# Substitutions in a nanobody designed against ribosomal RNA large subunit methyltransferase H

The binder covers a lysine-rich helix, the adjacent β-strand and part of another helix on ribosomal RNA large subunit methyltransferase H from a Clostridiales bacterium. Every structure and binding outcome here is computed rather than measured.

Target sequence: MSINIVCVGNLKEKFWKDAINEYSKRISAFAKISIFEVKESIYGMSDQEILKAKKEEALRLEKFKSQFNVALEIKGEEFTSEEFADKINSLMTRGTSSVSFFVGGSFGLDKVFSDSLNLKLSFSNFTFPHQLMRVILIEQIYRAFTIINGKTYHK

Starting nanobody sequence: EVQLVESGGGLVQPGGSLRLSCAASGFTSGPPVMAWFRQAPGKEREFVAESYSEYLFIYGASVVGRFTMSRDDSKNTVYLQMNSLRAEDTAVYYCAAVPGSSPSNELAYWGQGTLVTVSS

Here is the predicted structure of the unmutated complex.
């Protein structure tokens, strides 16, 4: 199974990259993981300018859609780690060979884009920095594989 | 002290392939973080790919599915395998690096570049 993590904007700090690198290393035993960055659009802070930026970012994200596409959003469906692992396992068992996870920039994902995807995933009602959301996502993907393969990581 | 030497550029037809290499020397604190950028005539420098380690590769959107980066830490060398080349891939390709011990991800060292021309 190939897993794509597609992100708006680049990682700014070494500690974010260090964390993502550790989980990329661990996941490599189970799956191929690829990380892609698209440019963030920056205008002003008006509602119209934010909407324009998000729509432009969404256009850059379209080419990364794969067989099963997941949006990361606060208003998405919340899973337990076990439910998330069951979802990943079900996709593999049904012959899904590629999954794409989409992480928005500072203002989140465009609504029309996220509505077009197969699943909206929420980690929490909390607001997180988008770079921290990347770290949480990759850790939960690793955790899901440990559950699927019966490793002692998840307790 | 630190040197980055790109090679492998040249003239190739659309749909063809090239493999770029970048050999790094002068790094004393382990394998550096290495990246590829490109600059087409009249355009700004564009991020192509980064190898943070042998486990973490990050790609720019314009090269998705066509370019693959790899590294050989025993030789401090990174490679860029470019497949399905298009005319818009014509650019000078630059290797860049920062020491792995650096507290910043800012790329500190740049090579001279190697020209890739995609033309019939």
């Amino acid at each position: 199974m190939s897993i794509n993590i597609v992100c708006v904007g680049n990682l700014k700090e070494k500690f974010w990259k260090d964390a993502i690198n550790e989980y990329s290393k661990r996941i490599s035993a189970f799956a191929k993981i690829s990380i892609f960055e698209v440019k963030e659009s920056i205008y002003g802070m008006s509602d119209q300018e934010i909407l324009k930026a998000k729509k432009e970012e969404a256009l850059r994200l379209e080419k990364f859609k794969s067989q099963f596409n997941v949006a990361l959003e606060i208003k998405g469906e919340e899973f337990t780690s076990e439910e998330f692992a069951d979802k990943i396992n079900s996709l593999m068992t049904r012959g899904t060979s590629s999954v794409s996870f989409f992480v928005g920039g500072s203002f989140g994902l465009d609504k029309v884009f996220s509505d077009s995807l197969n699943l909206k995933l929420s980690f929490s009602n909390f607001t997180f920095p988008h770079q921290l959301m990347r770290v949480i996502l990759i850790e939960q993907i690793y955790r899901a594989f440990t559950i699927i393969n019966g490793k002692t990581y998840h307790k | 002290e630190v040197q980055l030497v790109e090679s492998g550029g040249g003239l190739v037809q659309p749909g063809g392939s090239l493999r770029l290499s970048c050999a790094a020397s002068g790094f004393t604190s382990g394998p550096p973080v290495m990246a590829w950028f490109r600059q087409a005539p009249g355009k700004e420098r564009e991020f192509v790919a980064e190898s943070y380690s042998e486990y973490l590769f990050i790609y720019g959107a314009s090269v998705v599915g066509r370019f693959t980066m790899s590294r050989d830490d025993s030789k401090n060398t990174v490679y860029l395998q470019m497949n399905s080349l298009r005319a818009e891939d014509t650019a000078v390709y630059y290797c860049a690096a920062v020491p792995g011990s650096s507290p910043s991800n800012e790329l500190a060292y740049w090579g001279q570049g190697t020209l890739v021309t995609v033309s019939s």

Residues are numbered sequentially along each chain, not by an antibody scheme. The nanobody's CDR2 supplies most of the starting interface, lying against the target's Lys14–Lys25 helical stretch and pairing with its strand at Ile35 and Glu37. Binder Glu50 forms a salt bridge with target Lys17, while CDR3 and the framework add peripheral contacts. Each trial modifies the baseline, the best design up to that point.

## Trial 1: Y52L+N105G

With Y52L+N105G installed, the nanobody is predicted to be a far inferior binder. In the baseline, binder Tyr52 hydrogen-bonds to target Lys14 and Asp18 and rests against Lys17, Asp18 and Asn21, while binder Asn105 touches Lys14 and Lys17. The variant has no reliable placement. Leucine lacks the hydroxyl and glycine has no side chain, so either loss could be responsible.

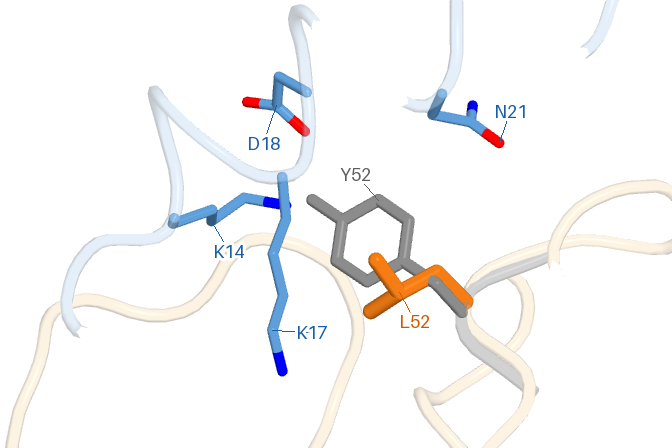
Y52L, overlaid on the earlier pose, near target Lys14, Lys17, Asp18 and Asn21, with the old side chain gray, the new one orange and target residues blue. Here and below, any dashes link polar atoms that lie close in one sampled model; the discussion ignores those that don't recur across predictions.

## Trial 2: G100L

Carrying G100L, the binder forms a much weaker predicted interaction than the baseline does. Gly100 in CDR3 hydrogen-bonds through its backbone to target Lys14, whereas the leucine variant finds no dependable pose. Leucine may restrict a loop conformation that glycine permits.

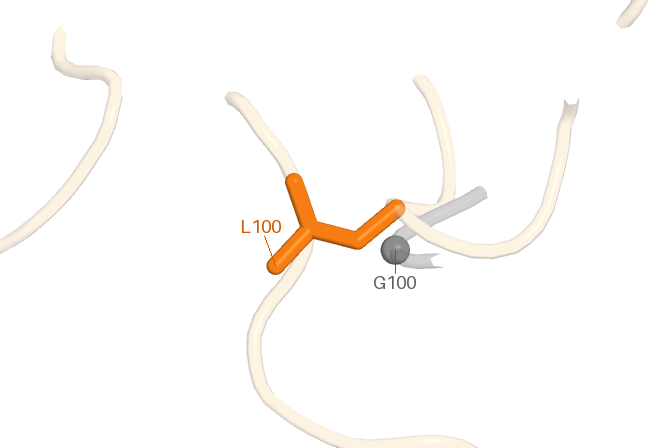
G100L, with no target residue near enough to be drawn.

## Trial 3: S102F

Versus the baseline, S102F is predicted to bind worse. Binder Ser102 only grazes target Lys14, yet the variant's position becomes uncertain. So marginal a contact does not explain the decline.

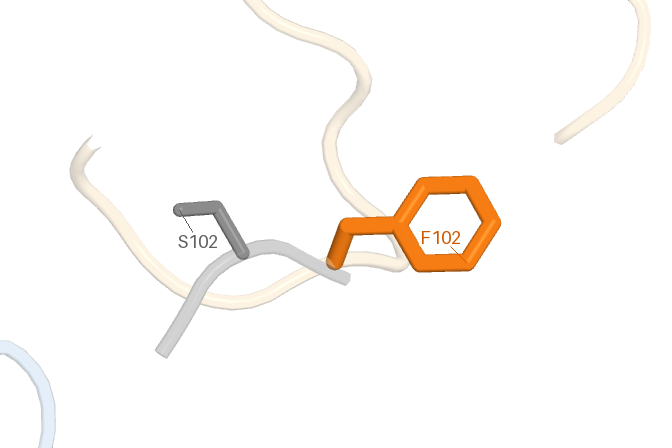
S102F, shown without target residues because none lies nearby.

## Trial 4: S53D

The binder with S53D is a far weaker predicted hit than the baseline. Its original Ser53 hydrogen-bonds to target Asn21, and no clear pose emerges with aspartate. The site may need a small, neutral hydroxyl, since a carboxylate cannot donate a hydrogen bond and is costly to bury.

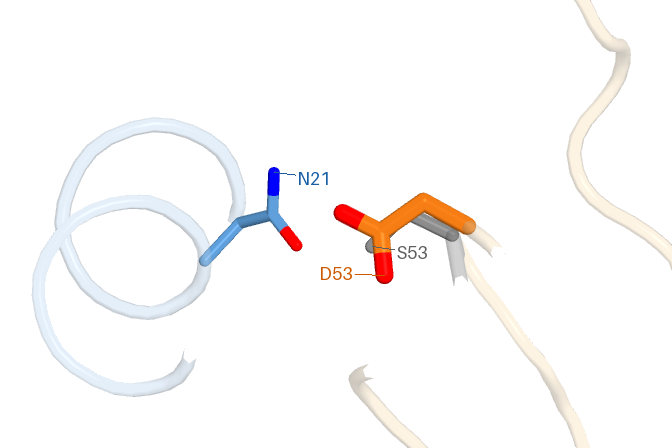
S53D beside target Asn21, overlaid on the earlier pose.

## Trial 5: S53D+Y59R

Engineered into the baseline, S53D+Y59R greatly loosens modelled binding. Besides altering the partner of target Asn21, it replaces binder Tyr59, which lies against target Phe36 and makes backbone hydrogen bonds with Ile35 and Glu37. The variant cannot be placed with confidence. S53D alone has a similar effect, so Y59R offers no evident rescue, and its own cost is unknown.

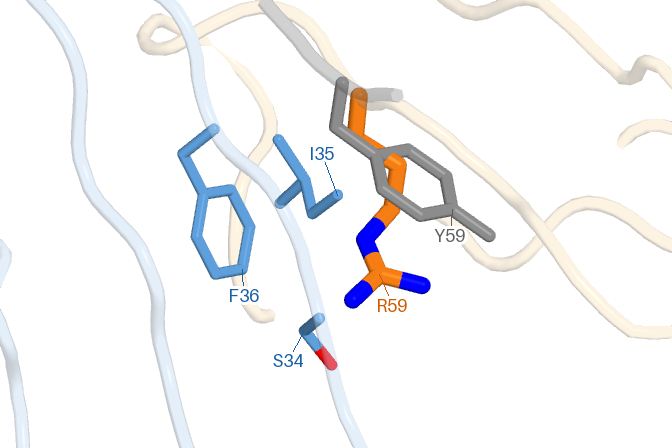
Y59R near target Ser34, Ile35 and Phe36, overlaid on the earlier pose.

## Trial 6: L56T

With L56T installed, the nanobody is expected to prove a markedly poorer binder. Its Leu56 sits between the target's helix and strand, against Ile20, Asn21 and Ile35. The threonine variant lacks a trustworthy pose. Being shorter, polar and branched at the β-carbon, threonine probably fills this largely hydrophobic site poorly.

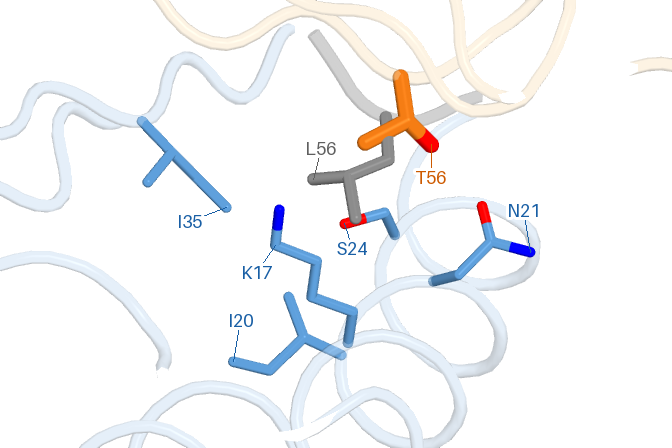
L56T among target Lys17, Ile20, Asn21, Ser24 and Ile35, overlaid on the earlier pose.

## Trial 7: Y52W

Carrying Y52W, the binder has a modelled interaction far weaker than the baseline's. Tryptophan keeps an aromatic ring but removes the hydroxyl from a residue that hydrogen-bonds to target Lys14 and Asp18. No binding arrangement is well supported, suggesting that tyrosine's size or polar tip matters beyond aromaticity.

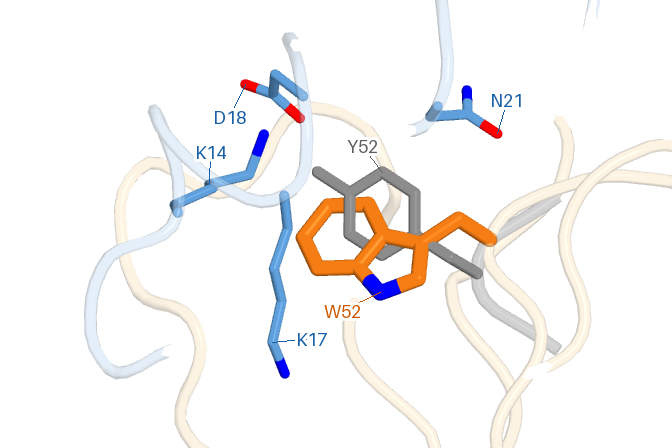
Y52W beside target Lys14, Lys17, Asp18 and Asn21.

## Trial 8: L56I

Versus the baseline, L56I is computed to bind much worse. Isoleucine matches binder Leu56 in size and hydrophobicity, yet the fit against target Ile20, Asn21 and Ile35 gives way to an uncertain pose. Together with L56T, this suggests that the site disfavors β-branching.

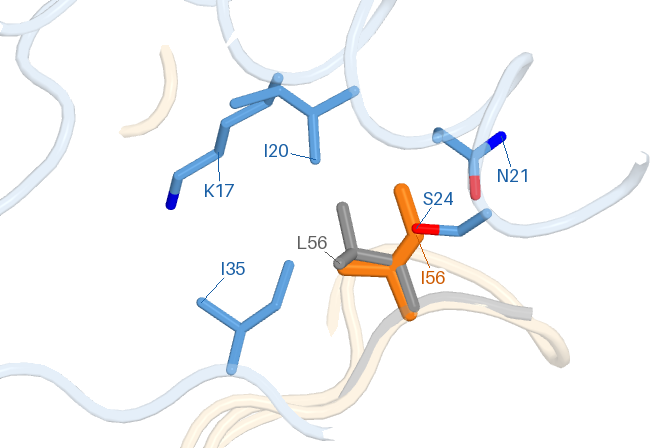
L56I near target Lys17, Ile20, Asn21, Ser24 and Ile35, overlaid on the earlier pose.

## Trial 9: Y52P+G100Q

The binder with Y52P+G100Q is predicted to be a much weaker hit than the baseline. Both original residues hydrogen-bond to target Lys14, and the variant has no settled placement. Proline removes the tyrosine ring and constrains CDR2, while glutamine may limit CDR3's flexibility. Their effects cannot be separated.

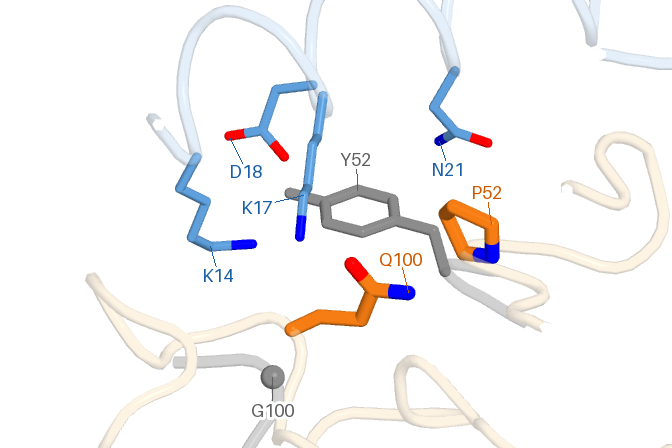
Y52P+G100Q, with target Lys14, Lys17, Asp18 and Asn21.

## Trial 10: Y55E+P103S

Introduced into the baseline, Y55E+P103S sharply loosens predicted binding. Binder Tyr55 leans on target Lys25, and binder Pro103 just brushes Lys14. Glutamate could in principle pair with Lys25, but no credible pose results. Loss of the ring or of proline's rigidity may be the cause.

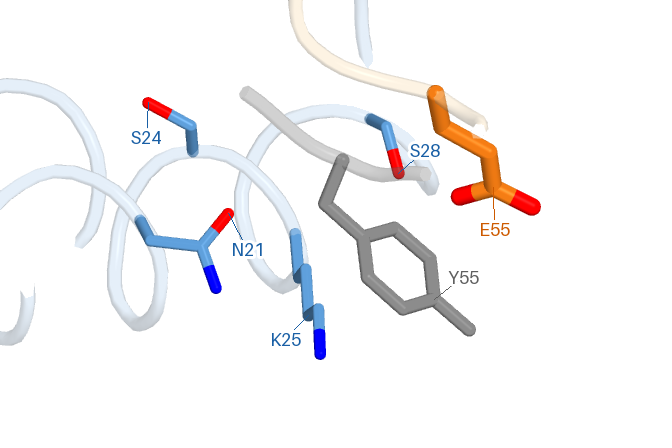
Y55E near target Asn21, Ser24, Lys25 and Ser28.

## Trial 11: Y55F+I58S

With Y55F+I58S installed, the nanobody is predicted to be a far superior binder, and it becomes the baseline. The pose shifts. Where binder Tyr55 met only target Lys25, Phe55 nestles against Ser24, Lys25, Ser28 and Ile33 and forms a backbone hydrogen bond with Ile35. Binder Ser58 trades isoleucine's packing on target Ile35 and Glu37 for a hydrogen bond to Glu37.

Elsewhere, binder Phe57 gains a backbone hydrogen bond with target Ile35, and binder Leu56 now touches Lys17 and Glu37. The salt bridge from binder Glu50 to target Lys17 disappears, as do binder Tyr52's hydrogen bond to Lys14 and its packing on Asp18.

A ring without a hydroxyl may settle more readily between helix and strand, and serine suits an acidic neighbor. The added strand pairing plausibly outweighs the lost contacts, although neither substitution can be credited alone.

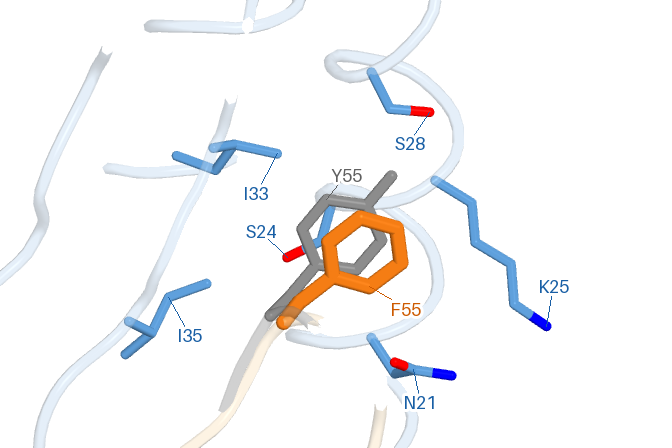
Y55F with target Asn21, Ser24, Lys25, Ser28, Ile33 and Ile35, with the two designs superimposed.

## Trial 12: L56M

Carrying L56M, the binder forms a stronger predicted interaction than the baseline, and the substitution is kept alongside Y55F+I58S. In the shifted pose, binder Leu56 contacts target Lys17, Ile35 and Glu37. Met56 retains Lys17 and Ile35, leaves Glu37, and reaches Ile20 and Asn21. Its flexible, unbranched chain probably fits the gap between helix and strand better, consistent with the poor showing of threonine and isoleucine in the starting design.

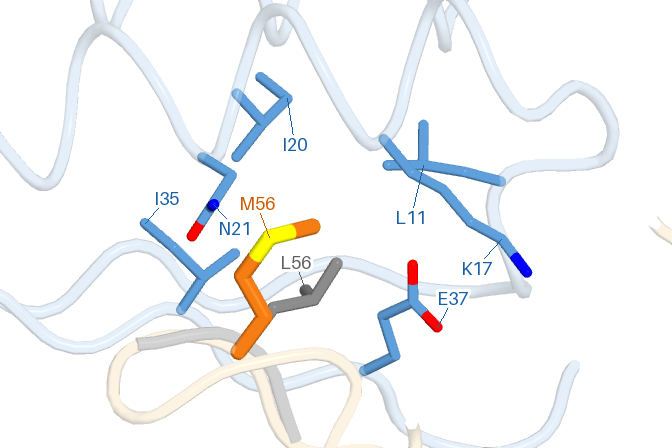
L56M among target Leu11, Lys17, Ile20, Asn21, Ile35 and Glu37.

## Trial 13: F57A

Versus the baseline, F57A is expected to bind far worse. Binder Phe57 lies against target Phe36 and pairs its backbone with Ile35 and Glu37. Alanine has the same backbone groups, yet the pose becomes unreliable. The ring may therefore hold the strand pairing in place.

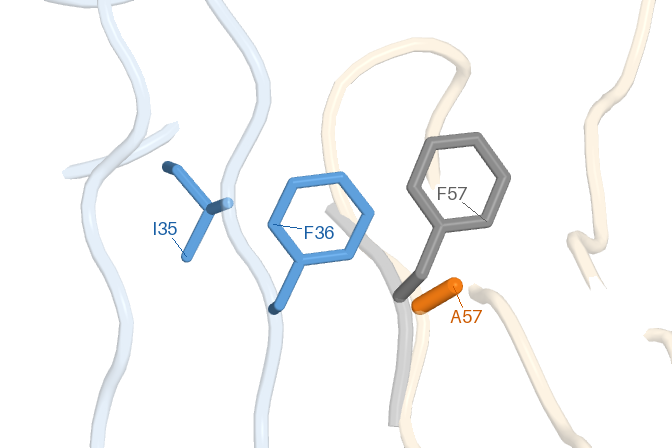
F57A beside target Ile35 and Phe36.

## Trial 14: F55L+S102Q

The binder with F55L+S102Q is a far weaker modelled hit than the baseline, with no well-defined pose. Leucine may not cover target Ser24, Lys25, Ser28 and Ile33 as binder Phe55 does. Binder Ser102 has no persistent target contact, but S102F is unfavorable in the starting design, so S102Q cannot be assumed harmless.

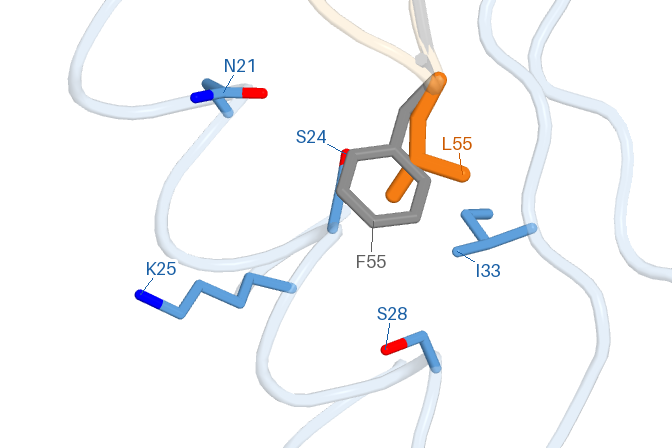
F55L near target Asn21, Ser24, Lys25, Ser28 and Ile33, overlaid on the earlier pose.

## Trial 15: F55E+Y59F

Engineered into the baseline, F55E+Y59F is predicted to loosen binding greatly, and the variant's placement is uncertain. Glutamate puts a charge where binder Phe55 packs against target Ile33 and the helix. Y59F removes only a hydroxyl from the binder ring that contacts target Phe36 and Phe64. F55E is the more drastic change and the likelier cause, but it is not isolated.

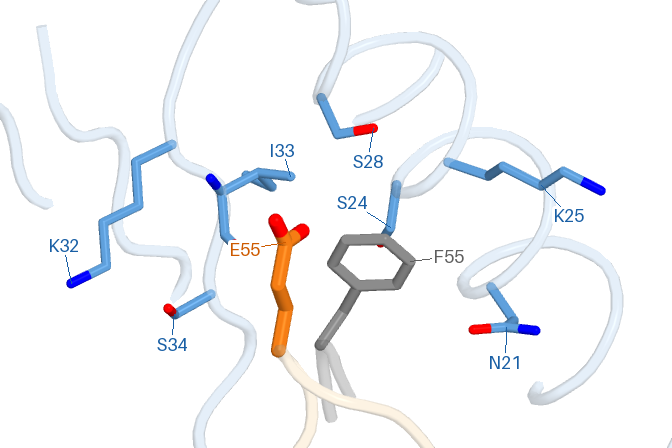
F55E near target Ser24, Lys25, Ser28, Lys32 and Ile33, overlaid on the earlier pose.

## Trial 16: Y52E

With Y52E installed, the nanobody is computed to be a far inferior binder. Its Tyr52 still rests on target Lys17 and hydrogen-bonds to Asp18, whereas the variant has no convincing pose. Despite the nearby lysines, glutamate loses the ring's packing and may repel Asp18.

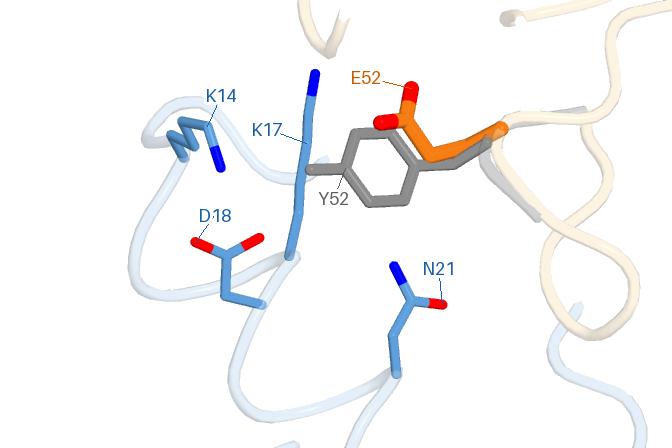
Y52E beside target Lys14, Lys17, Asp18 and Asn21.

## Trial 17: F55H+S58Y

Carrying F55H+S58Y, the binder has a much weaker predicted interaction than the baseline and no dependable placement. Histidine is smaller and more polar than binder Phe55, which spans target Ser24, Lys25, Ser28 and Ile33. Tyrosine may be too bulky to reproduce binder Ser58's hydrogen bond to target Glu37. Either change could account for the result.

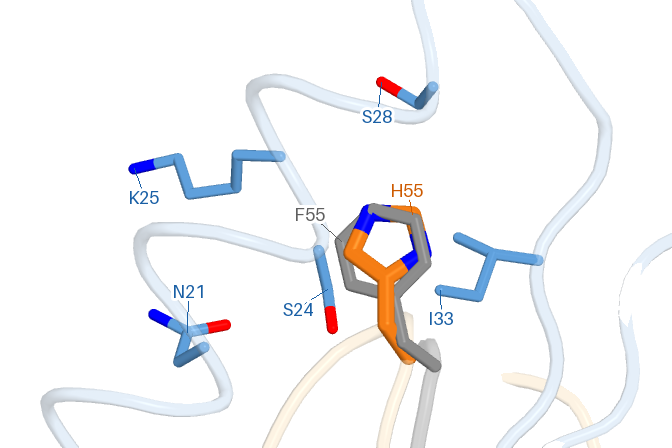
F55H near target Asn21, Ser24, Lys25, Ser28 and Ile33.

## The best design and what the target favors

The best design carries Y55F+L56M+I58S. It is predicted to bind far better than the starting nanobody, with moderate confidence in the modelled interface.

Final nanobody sequence: EVQLVESGGGLVQPGGSLRLSCAASGFTSGPPVMAWFRQAPGKEREFVAESYSEFMFSYGASVVGRFTMSRDDSKNTVYLQMNSLRAEDTAVYYCAAVPGSSPSNELAYWGQGTLVTVSS

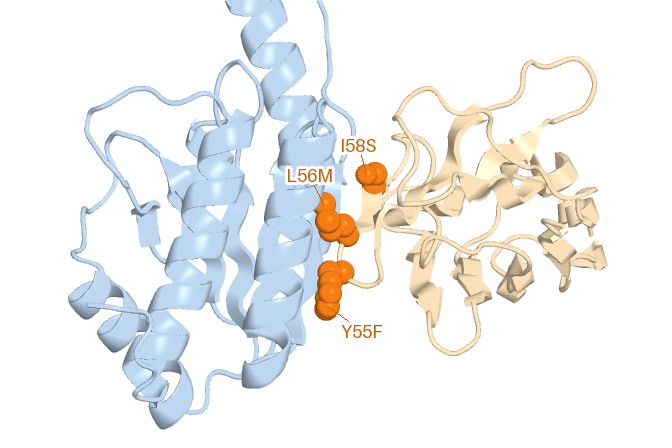
The final complex, with the target pale blue, the binder pale orange and side chains that differ from the start as orange spheres.

The predictions favor an interface carried by CDR2, whose residues 55, 57 and 59 pair their backbones with the target strand at Ile35 and Glu37. Around that pairing, they favor phenylalanine at binder position 55 against the helix and Ile33, together with serine at 58 to bond with Glu37. Position 56 does best with a flexible, unbranched hydrophobic chain reaching target Ile20 and Ile35. Aromatic rings at binder positions 57 and 59 cover target Phe36, with direct evidence for the ring only at 57.

Along the target helix, the predictions favor keeping binder Tyr52 for Lys17 and Asp18, and Ser53 for Asn21. At the edges, framework Ala61 touches target Lys39, and Val64 touches Arg60 and Phe64.

The changes to avoid are β-branching at binder position 56, alanine at 57, replacement of Tyr52, and added bulk at CDR3 positions 100 and 102, although the CDR3 evidence comes mainly from the starting design. The target's lysines are also a poor reason to add negative charge: every variant with an acidic residue at binder position 52, 53 or 55 is predicted to bind far worse.